# A nanobody against a crAss001_48 related protein

The target, a crAss001_48 related protein from Enterobacteriaceae: MPPHQVRVIEELWQLRDRLENLNTFINGNGVIFASLEEGEKMLLRLQATHMADYADVLESRIAAFSLSTVSAGIKQ

The starting nanobody: QLQLQESGPGLVKPSETLSLTCTVSGGSISSGIGNWGWIRQPPGKGLEWIGDIYNGVKPSYNPSLENRVTISVDTSKNQFSLKLSSVTAADTAVYYCARLVRLKGGIVRILVRGQGTLVTVSS

Co-folded model of the target and the binder:
Amino acid sequence: MPPHQVRVIEELWQLRDRLENLNTFINGNGVIFASLEEGEKMLLRLQATHMADYADVLESRIAAFSLSTVSAGIKQ
Amino acid sequence: QLQLQESGPGLVKPSETLSLTCTVSGGSISSGIGNWGWIRQPPGKGLEWIGDIYNGVKPSYNPSLENRVTISVDTSKNQFSLKLSSVTAADTAVYYCARLVRLKGGIVRILVRGQGTLVTVSS
Repeated sequence: MPPHQVRVIEELWQLRDRLENLNTFINGNGVIFASLEEGEKMLLRLQATHMADYADVLESRIAAFSLSTVSAGIKQ
Repeated sequence: QLQLQESGPGLVKPSETLSLTCTVSGGSISSGIGNWGWIRQPPGKGLEWIGDIYNGVKPSYNPSLENRVTISVDTSKNQFSLKLSSVTAADTAVYYCARLVRLKGGIVRILVRGQGTLVTVSS
């Protein structure tokens, strides 16, 4: 597999990890997030939206790679 | 360069547990982000995702198999394993361990896989 394709897949994994951590921070009912100014809360939510959209793009690029494909959900 | 090799018995009796080990070389399970997992191909059929473990700690399983499947990691040996309980003839397949990425829509892309090992379930 070409090195740039490996880097795209690794970038998606890293992005998913960072996005999960951000969503946990935003949605986890923690006192640190609750104490932030409303403007900062809004920017963090917007950042999560952009990171999710970026992940969607990376998934589309990976879907175009010449890789074997298997369905994760079988039947019914 | 990353290499995966399956090992385990090629013959399993009905109702027993199928047990396979994947040995990883040219990379580390514990130092990487992503999915290590198992796929299989029954004779004359397409590939089927069995399950994977994300970052060595979070397993996900095919819903049709999930009550019979366990995937685990031994980071000290750089290995991960498959246990499939209560096997029947329908579980006869070529089993592959793999480095994989899961995409939305239930799609799995295979980055690297082993050569495969045939497991036959027979009396």

Numbering runs sequentially along each chain, without an antibody scheme. The site on the target includes a helical face around Trp13, a helical patch at Glu59, Ile62 and Ala63, and a strand from Ser68 to Ser71 that leads into a loop. The binder's CDR1 and CDR2 loops meet the Trp13 face, while CDR3 spans all these regions and pairs its backbone with the strand.

Structures and outcomes alike are computed predictions, with nothing measured in a laboratory.

## CDR3 across the strand and helices

What happens when the binder's CDR3 takes Arg102 to Trp and Val108 to Ile?

The modelled interface improves, and both substitutions are carried forward. Trp102 keeps the backbone hydrogen bond to target Arg16 and adds packing against target Ala72, while Ile108 makes the same contacts as valine. The added nonpolar contact may explain the gain, though neither substitution is tested alone.

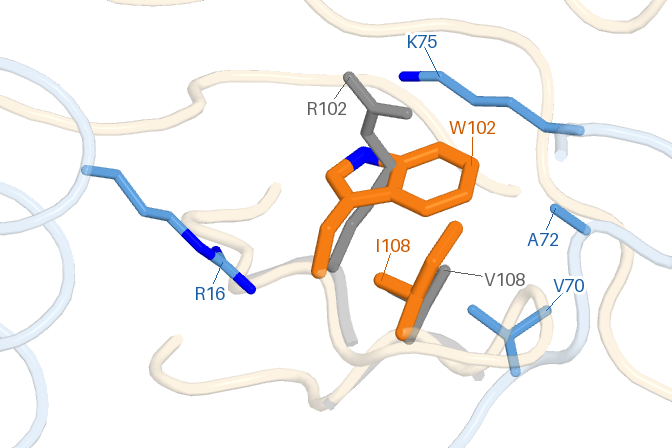
Arg102 to Trp and Val108 to Ile, with old side chains gray, new ones orange, and target Arg16, Val70 and Ala72 blue. Each close-up shows one of several predicted models, with close polar atoms joined by dashes; some don't hold up in repeat predictions, and the text doesn't count them.

How does the design respond to Arg99 to Phe and Leu103 to His, both in CDR3?

The modelled interface deteriorates sharply. In the best design so far, Arg99 rests against target Trp13, and Leu103 against target Glu59, Ile62 and Ala63. The mutant cannot be placed reliably on the target, so no new contacts explain the loss.

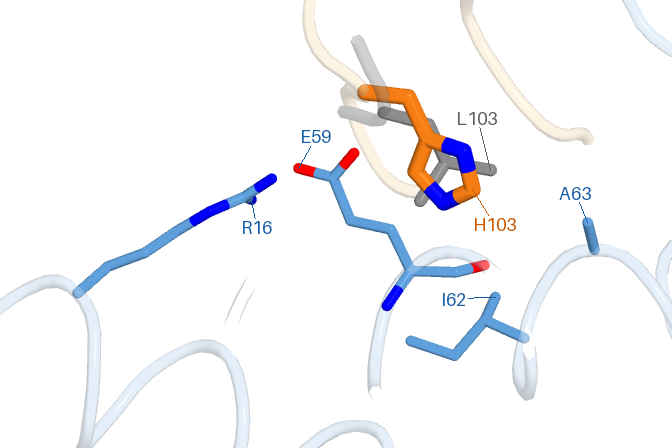
Leu103 to His beside target Glu59, Ile62 and Ala63.

What follows from Ile33 to Trp in CDR1 with Arg109 to Lys in CDR3?

The modelled interface improves, making this the best design so far. Trp33 extends the packing on target Trp13 and Gln14 to Asp17. Lys109 keeps hydrogen bonds to target Ala63 and Thr69 but gives up those to the Phe65 and Leu67 backbone. The broad ring plausibly outweighs that loss.

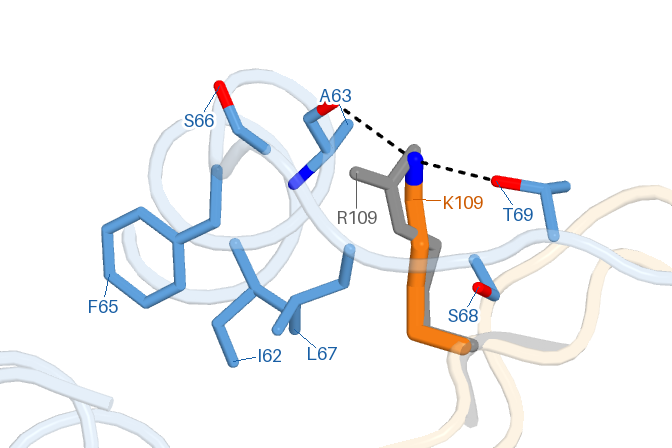
Arg109 to Lys beside target Ala63, Phe65, Leu67 and Thr69.

What if CDR3 now takes Trp102 to Met and Leu103 to Gln?

The modelled interface deteriorates greatly. Met102 loses the ring's contacts with target Ala72 and Ile74. Gln103 hydrogen bonds to the backbone of target Glu59 but no longer packs against that helix, suggesting that a polar bond is poor compensation for nonpolar contact here.

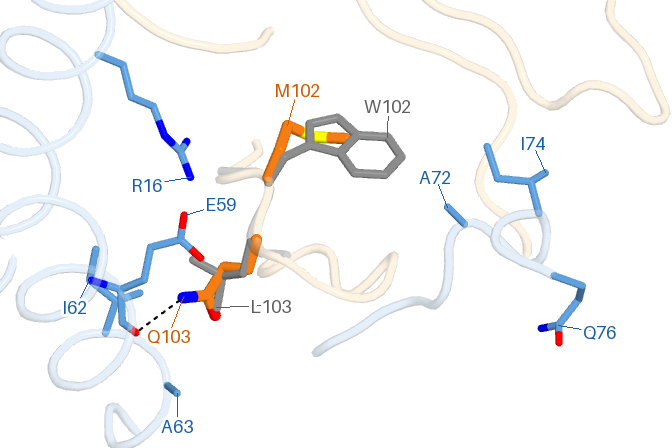
Trp102 to Met and Leu103 to Gln with target Glu59, Ile62, Ala72 and Ile74.

How do Leu103 to Lys and Ile110 to Val fare in the same loop?

There is a large deterioration in the modelled interface. Lys103 touches target Glu59 and Ala63 but misses Ile62, and the shorter Val110 loses target Val70. A positive charge near the glutamate apparently cannot make up for the lost packing.

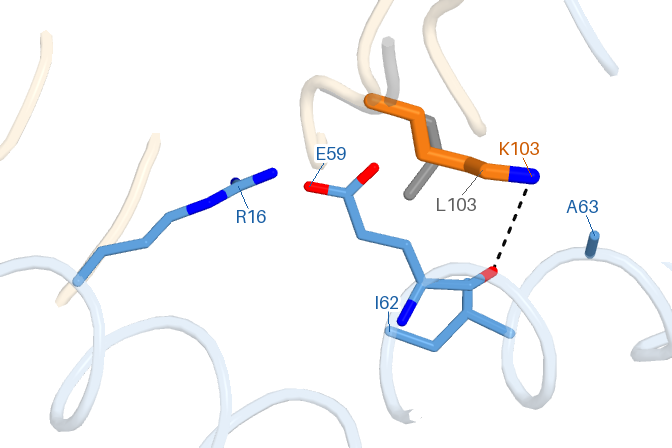
Leu103 to Lys beside target Glu59, Ile62 and Ala63.

## The Trp13 face and the strand edge

What comes of Gly32 to Leu in CDR1 and Val101 to Ile in CDR3?

The modelled interface improves, and both are kept. Ile101 reaches target Leu12 as well as Ile9 and Trp13, so its extra carbon probably fills hydrophobic space. Leu32 only grazes target Glu10. Elsewhere, binder Arg99 gains a salt bridge to that glutamate, and binder Asn35 and Tyr54 engage target Trp13, so the benefit may be shared.

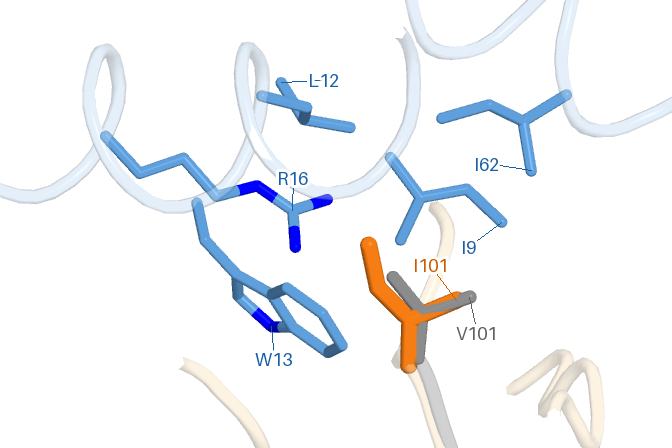
Val101 to Ile among target Ile9, Leu12 and Trp13.

What is the effect of Arg99 to Lys with Ile108 to Ala in CDR3?

The modelled interface is about unchanged, and the mutant is set aside. Lys99 loses the salt bridge but still lies against target Trp13. Ala108 keeps its backbone bond to target Val70 without packing there. Binder framework residues Ile39 and Trp49 pick up contact with that valine, perhaps compensating.

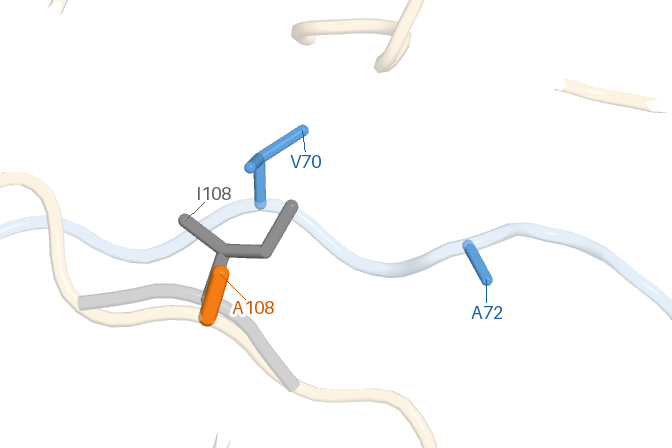
Ile108 to Ala beside target Val70 and Ala72.

And Gly34 to Ser in CDR1, paired with Ile110 to Val in CDR3?

The modelled interface deteriorates. Val110 retains the contacts with target Ser68. Ser34 settles against target Trp13, while binder Asn35 loses its hydrogen bond to that ring and Tyr54 its packing. A side chain at position 34 may crowd its neighbours.

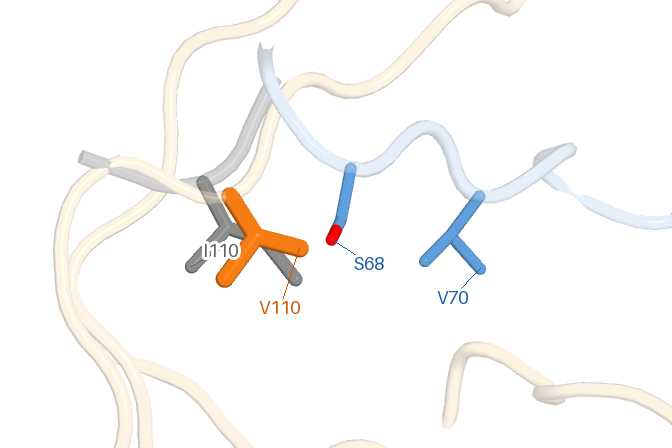
Ile110 to Val beside target Ser68 and Val70.

## CDR3 against the helices

Where do the binder substitutions Ile101 to Trp and Lys109 to Ile lead?

The modelled interface deteriorates steeply. Trp101 trades target Leu12 for Arg16, and binder Trp33 shifts its contacts, suggesting that the larger ring disturbs the fit. Ile109 still touches target Leu67 but has no amino group to bond with target Ala63 and Thr69.

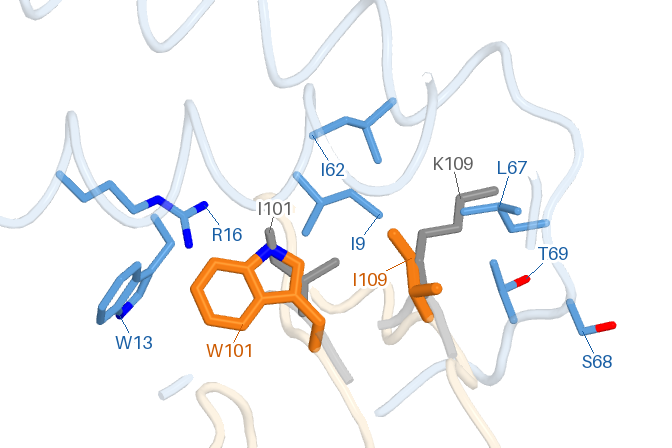
Ile101 to Trp and Lys109 to Ile with target Trp13, Arg16, Leu67 and Thr69.

What about Arg99 to Asp with Leu103 to Phe in the binder?

This mutant's modelled interface deteriorates greatly. Asp99 loses contact with target Glu10 and Trp13, and its negative charge may repel the glutamate. Phe103 touches the same residues as leucine, so the contacts do not reveal whether it adds to the damage.

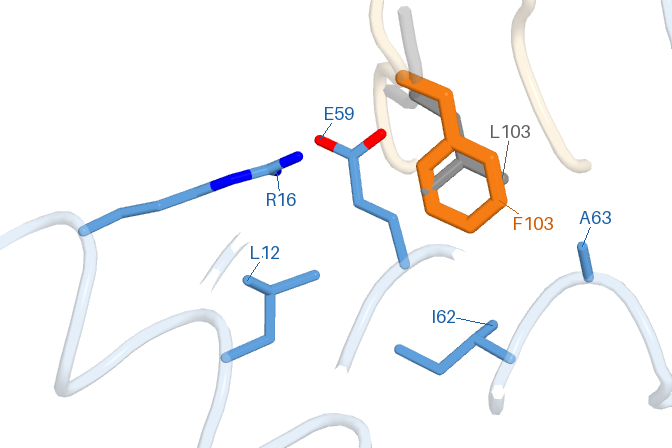
Leu103 to Phe beside target Glu59, Ile62 and Ala63.

How does changing the CDR3 neighbours Leu103 to Tyr and Lys104 to Ser turn out?

The modelled interface deteriorates by a wide margin. Tyr103 bonds to the backbone of target Glu59 but loses Ile62. Short, neutral Ser104 forfeits the salt bridge to target Asp56 and scarcely reaches Glu59. Both packing and charge pairing may matter.

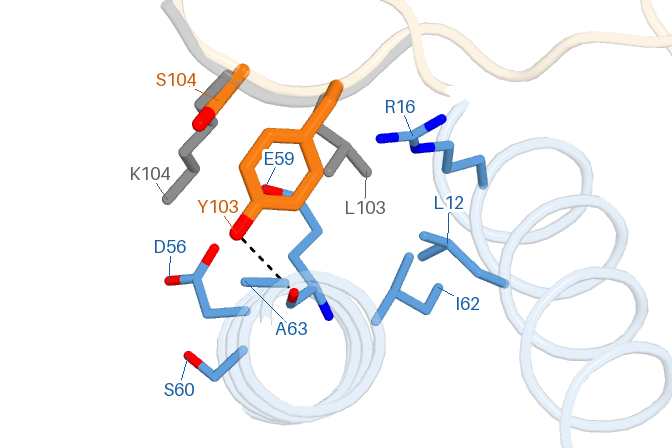
Leu103 to Tyr and Lys104 to Ser with target Asp56, Glu59 and Ile62.

What do Ile101 to Phe and Leu111 to Ile do in CDR3?

The modelled interface deteriorates severely. Phe101 adds contacts with target Arg16 and Ile62, and Ile111 keeps target Met1, Ile9 and Trp13. Binder Asn35 and Lys109 lose hydrogen bonds to target Trp13 and Thr69, respectively. These changes hardly explain so large a drop, although the ring's bulk or the altered branching could strain the fit.

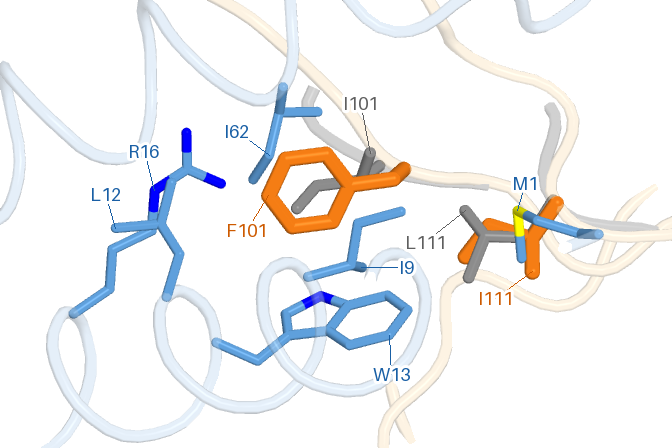
Ile101 to Phe and Leu111 to Ile among target Met1, Ile9, Trp13 and Ile62.

What results when Leu103 to Tyr comes with Tyr54 to Met in CDR2?

Again the modelled interface deteriorates sharply. Met54 loses target Trp13, and Tyr103 once more misses target Ile62. Binder Lys104 and Lys109 also lose hydrogen bonds to target Glu59 and Ala63. The repeated result casts suspicion on Tyr103 without isolating it.

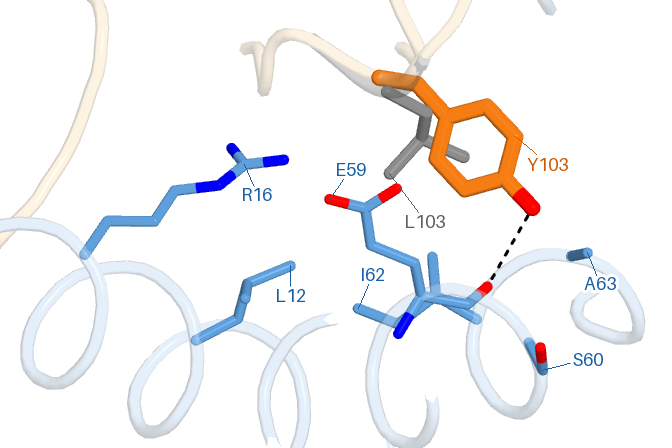
Leu103 to Tyr beside target Glu59, Ile62 and Ala63.

## Around the target's Ala72 loop

How does CDR3 take Lys104 to Arg and Ile108 to Met?

The modelled interface deteriorates. Arg104 forms its salt bridge with target Glu59 instead of Asp56, and Met108 keeps only the backbone bond to target Val70. Binder Trp102 and Gly106 lose contacts with target Ala72, suggesting that the disturbance spreads along CDR3.

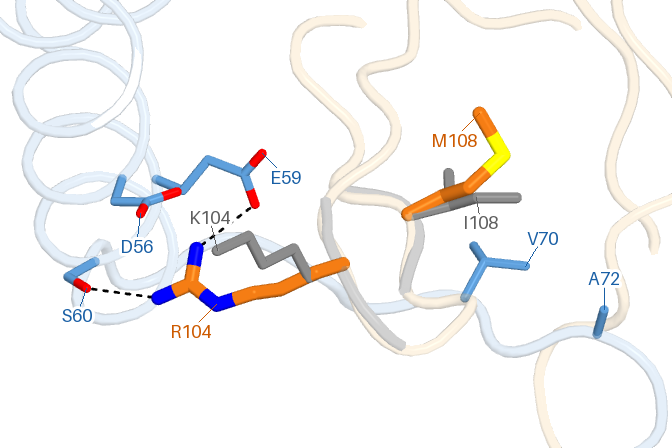
Lys104 to Arg and Ile108 to Met with target Asp56, Glu59, Val70 and Ala72.

What happens with Ser60 to Asp in CDR2 and Gly106 to Asn in CDR3?

The modelled interface holds roughly steady, and neither is kept. Binder residue 60 stays at the fringe. Asn106 keeps the backbone bond to target Ala72 and exchanges that to Gly73 for contacts with Lys75 and Gln76, apparently an even trade.

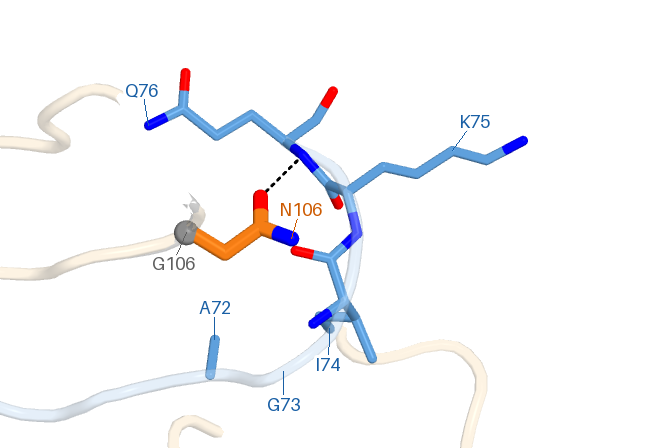
Gly106 to Asn beside the target segment from Ala72 to Gln76.

What if CDR1 takes Gly34 to Glu while CDR3 takes Trp102 to Glu?

The modelled interface deteriorates heavily. Glu102 retains the backbone bond to target Arg16 but loses packing on Ala72 and Lys75, despite a charge that might suit the lysine. Glu34 lies against target Trp13 and binder Tyr54 loses that contact, as with Ser34.

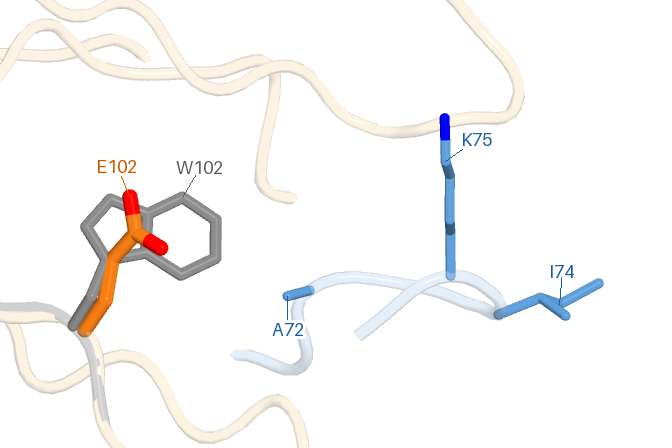
Trp102 to Glu beside target Ala72, Ile74 and Lys75.

How do Tyr54 to Arg in CDR2 and Gly106 to Ser in CDR3 compare with the best design so far?

The modelled interface deteriorates. Arg54 swaps packing on target Trp13 for a salt bridge to Glu20, and Ser106 loses the backbone bond to target Gly73. The new charge pair seems insufficient to offset these losses.

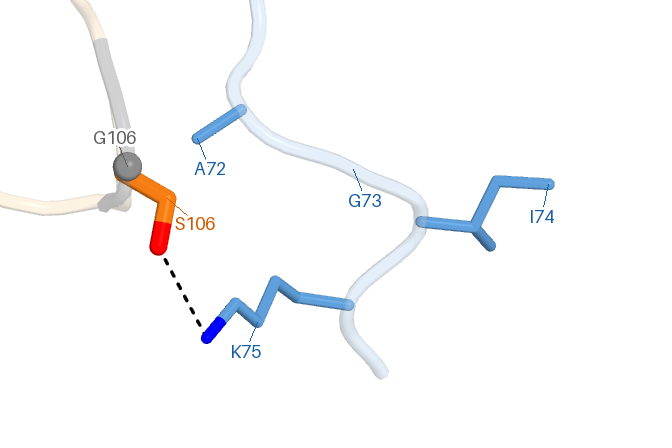
Gly106 to Ser beside target Ala72, Gly73, Ile74 and Lys75.

## The whole interface

The best design overall carries Gly32 to Leu, Ile33 to Trp, Val101 to Ile, Arg102 to Trp, Val108 to Ile and Arg109 to Lys. Its modelled interface improves greatly on the start and is predicted with confidence.

Its sequence: QLQLQESGPGLVKPSETLSLTCTVSGGSISSLWGNWGWIRQPPGKGLEWIGDIYNGVKPSYNPSLENRVTISVDTSKNQFSLKLSSVTAADTAVYYCARLIWLKGGIIKILVRGQGTLVTVSS

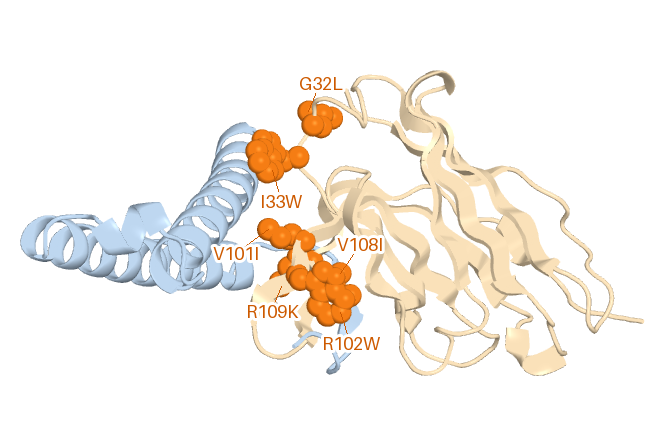
The final complex, with the target pale blue, the binder pale orange and side chains that differ from the start as orange spheres.

Because substitutions come in pairs, preferences at single positions are inferences. Around target Trp13, the predictions favor aromatic binder residues at 33 and 54, isoleucine at 101, leucine at 111 and a long, positive side chain at 99. Along the helix bearing target Ile62, they favor binder Leu103 for packing, Lys104 for charge pairing and a hydrogen bond donor such as Lys109.

At the target's strand and loop, the predictions favor backbone pairing through binder positions 106, 108 and 110, with some side chain freedom at 106 and 108, and a broad ring at 102. They argue against polar or aromatic replacements for binder Leu103, aromatic bulk at 101, acidic residues at 99 or 102, and adding a side chain at Gly34.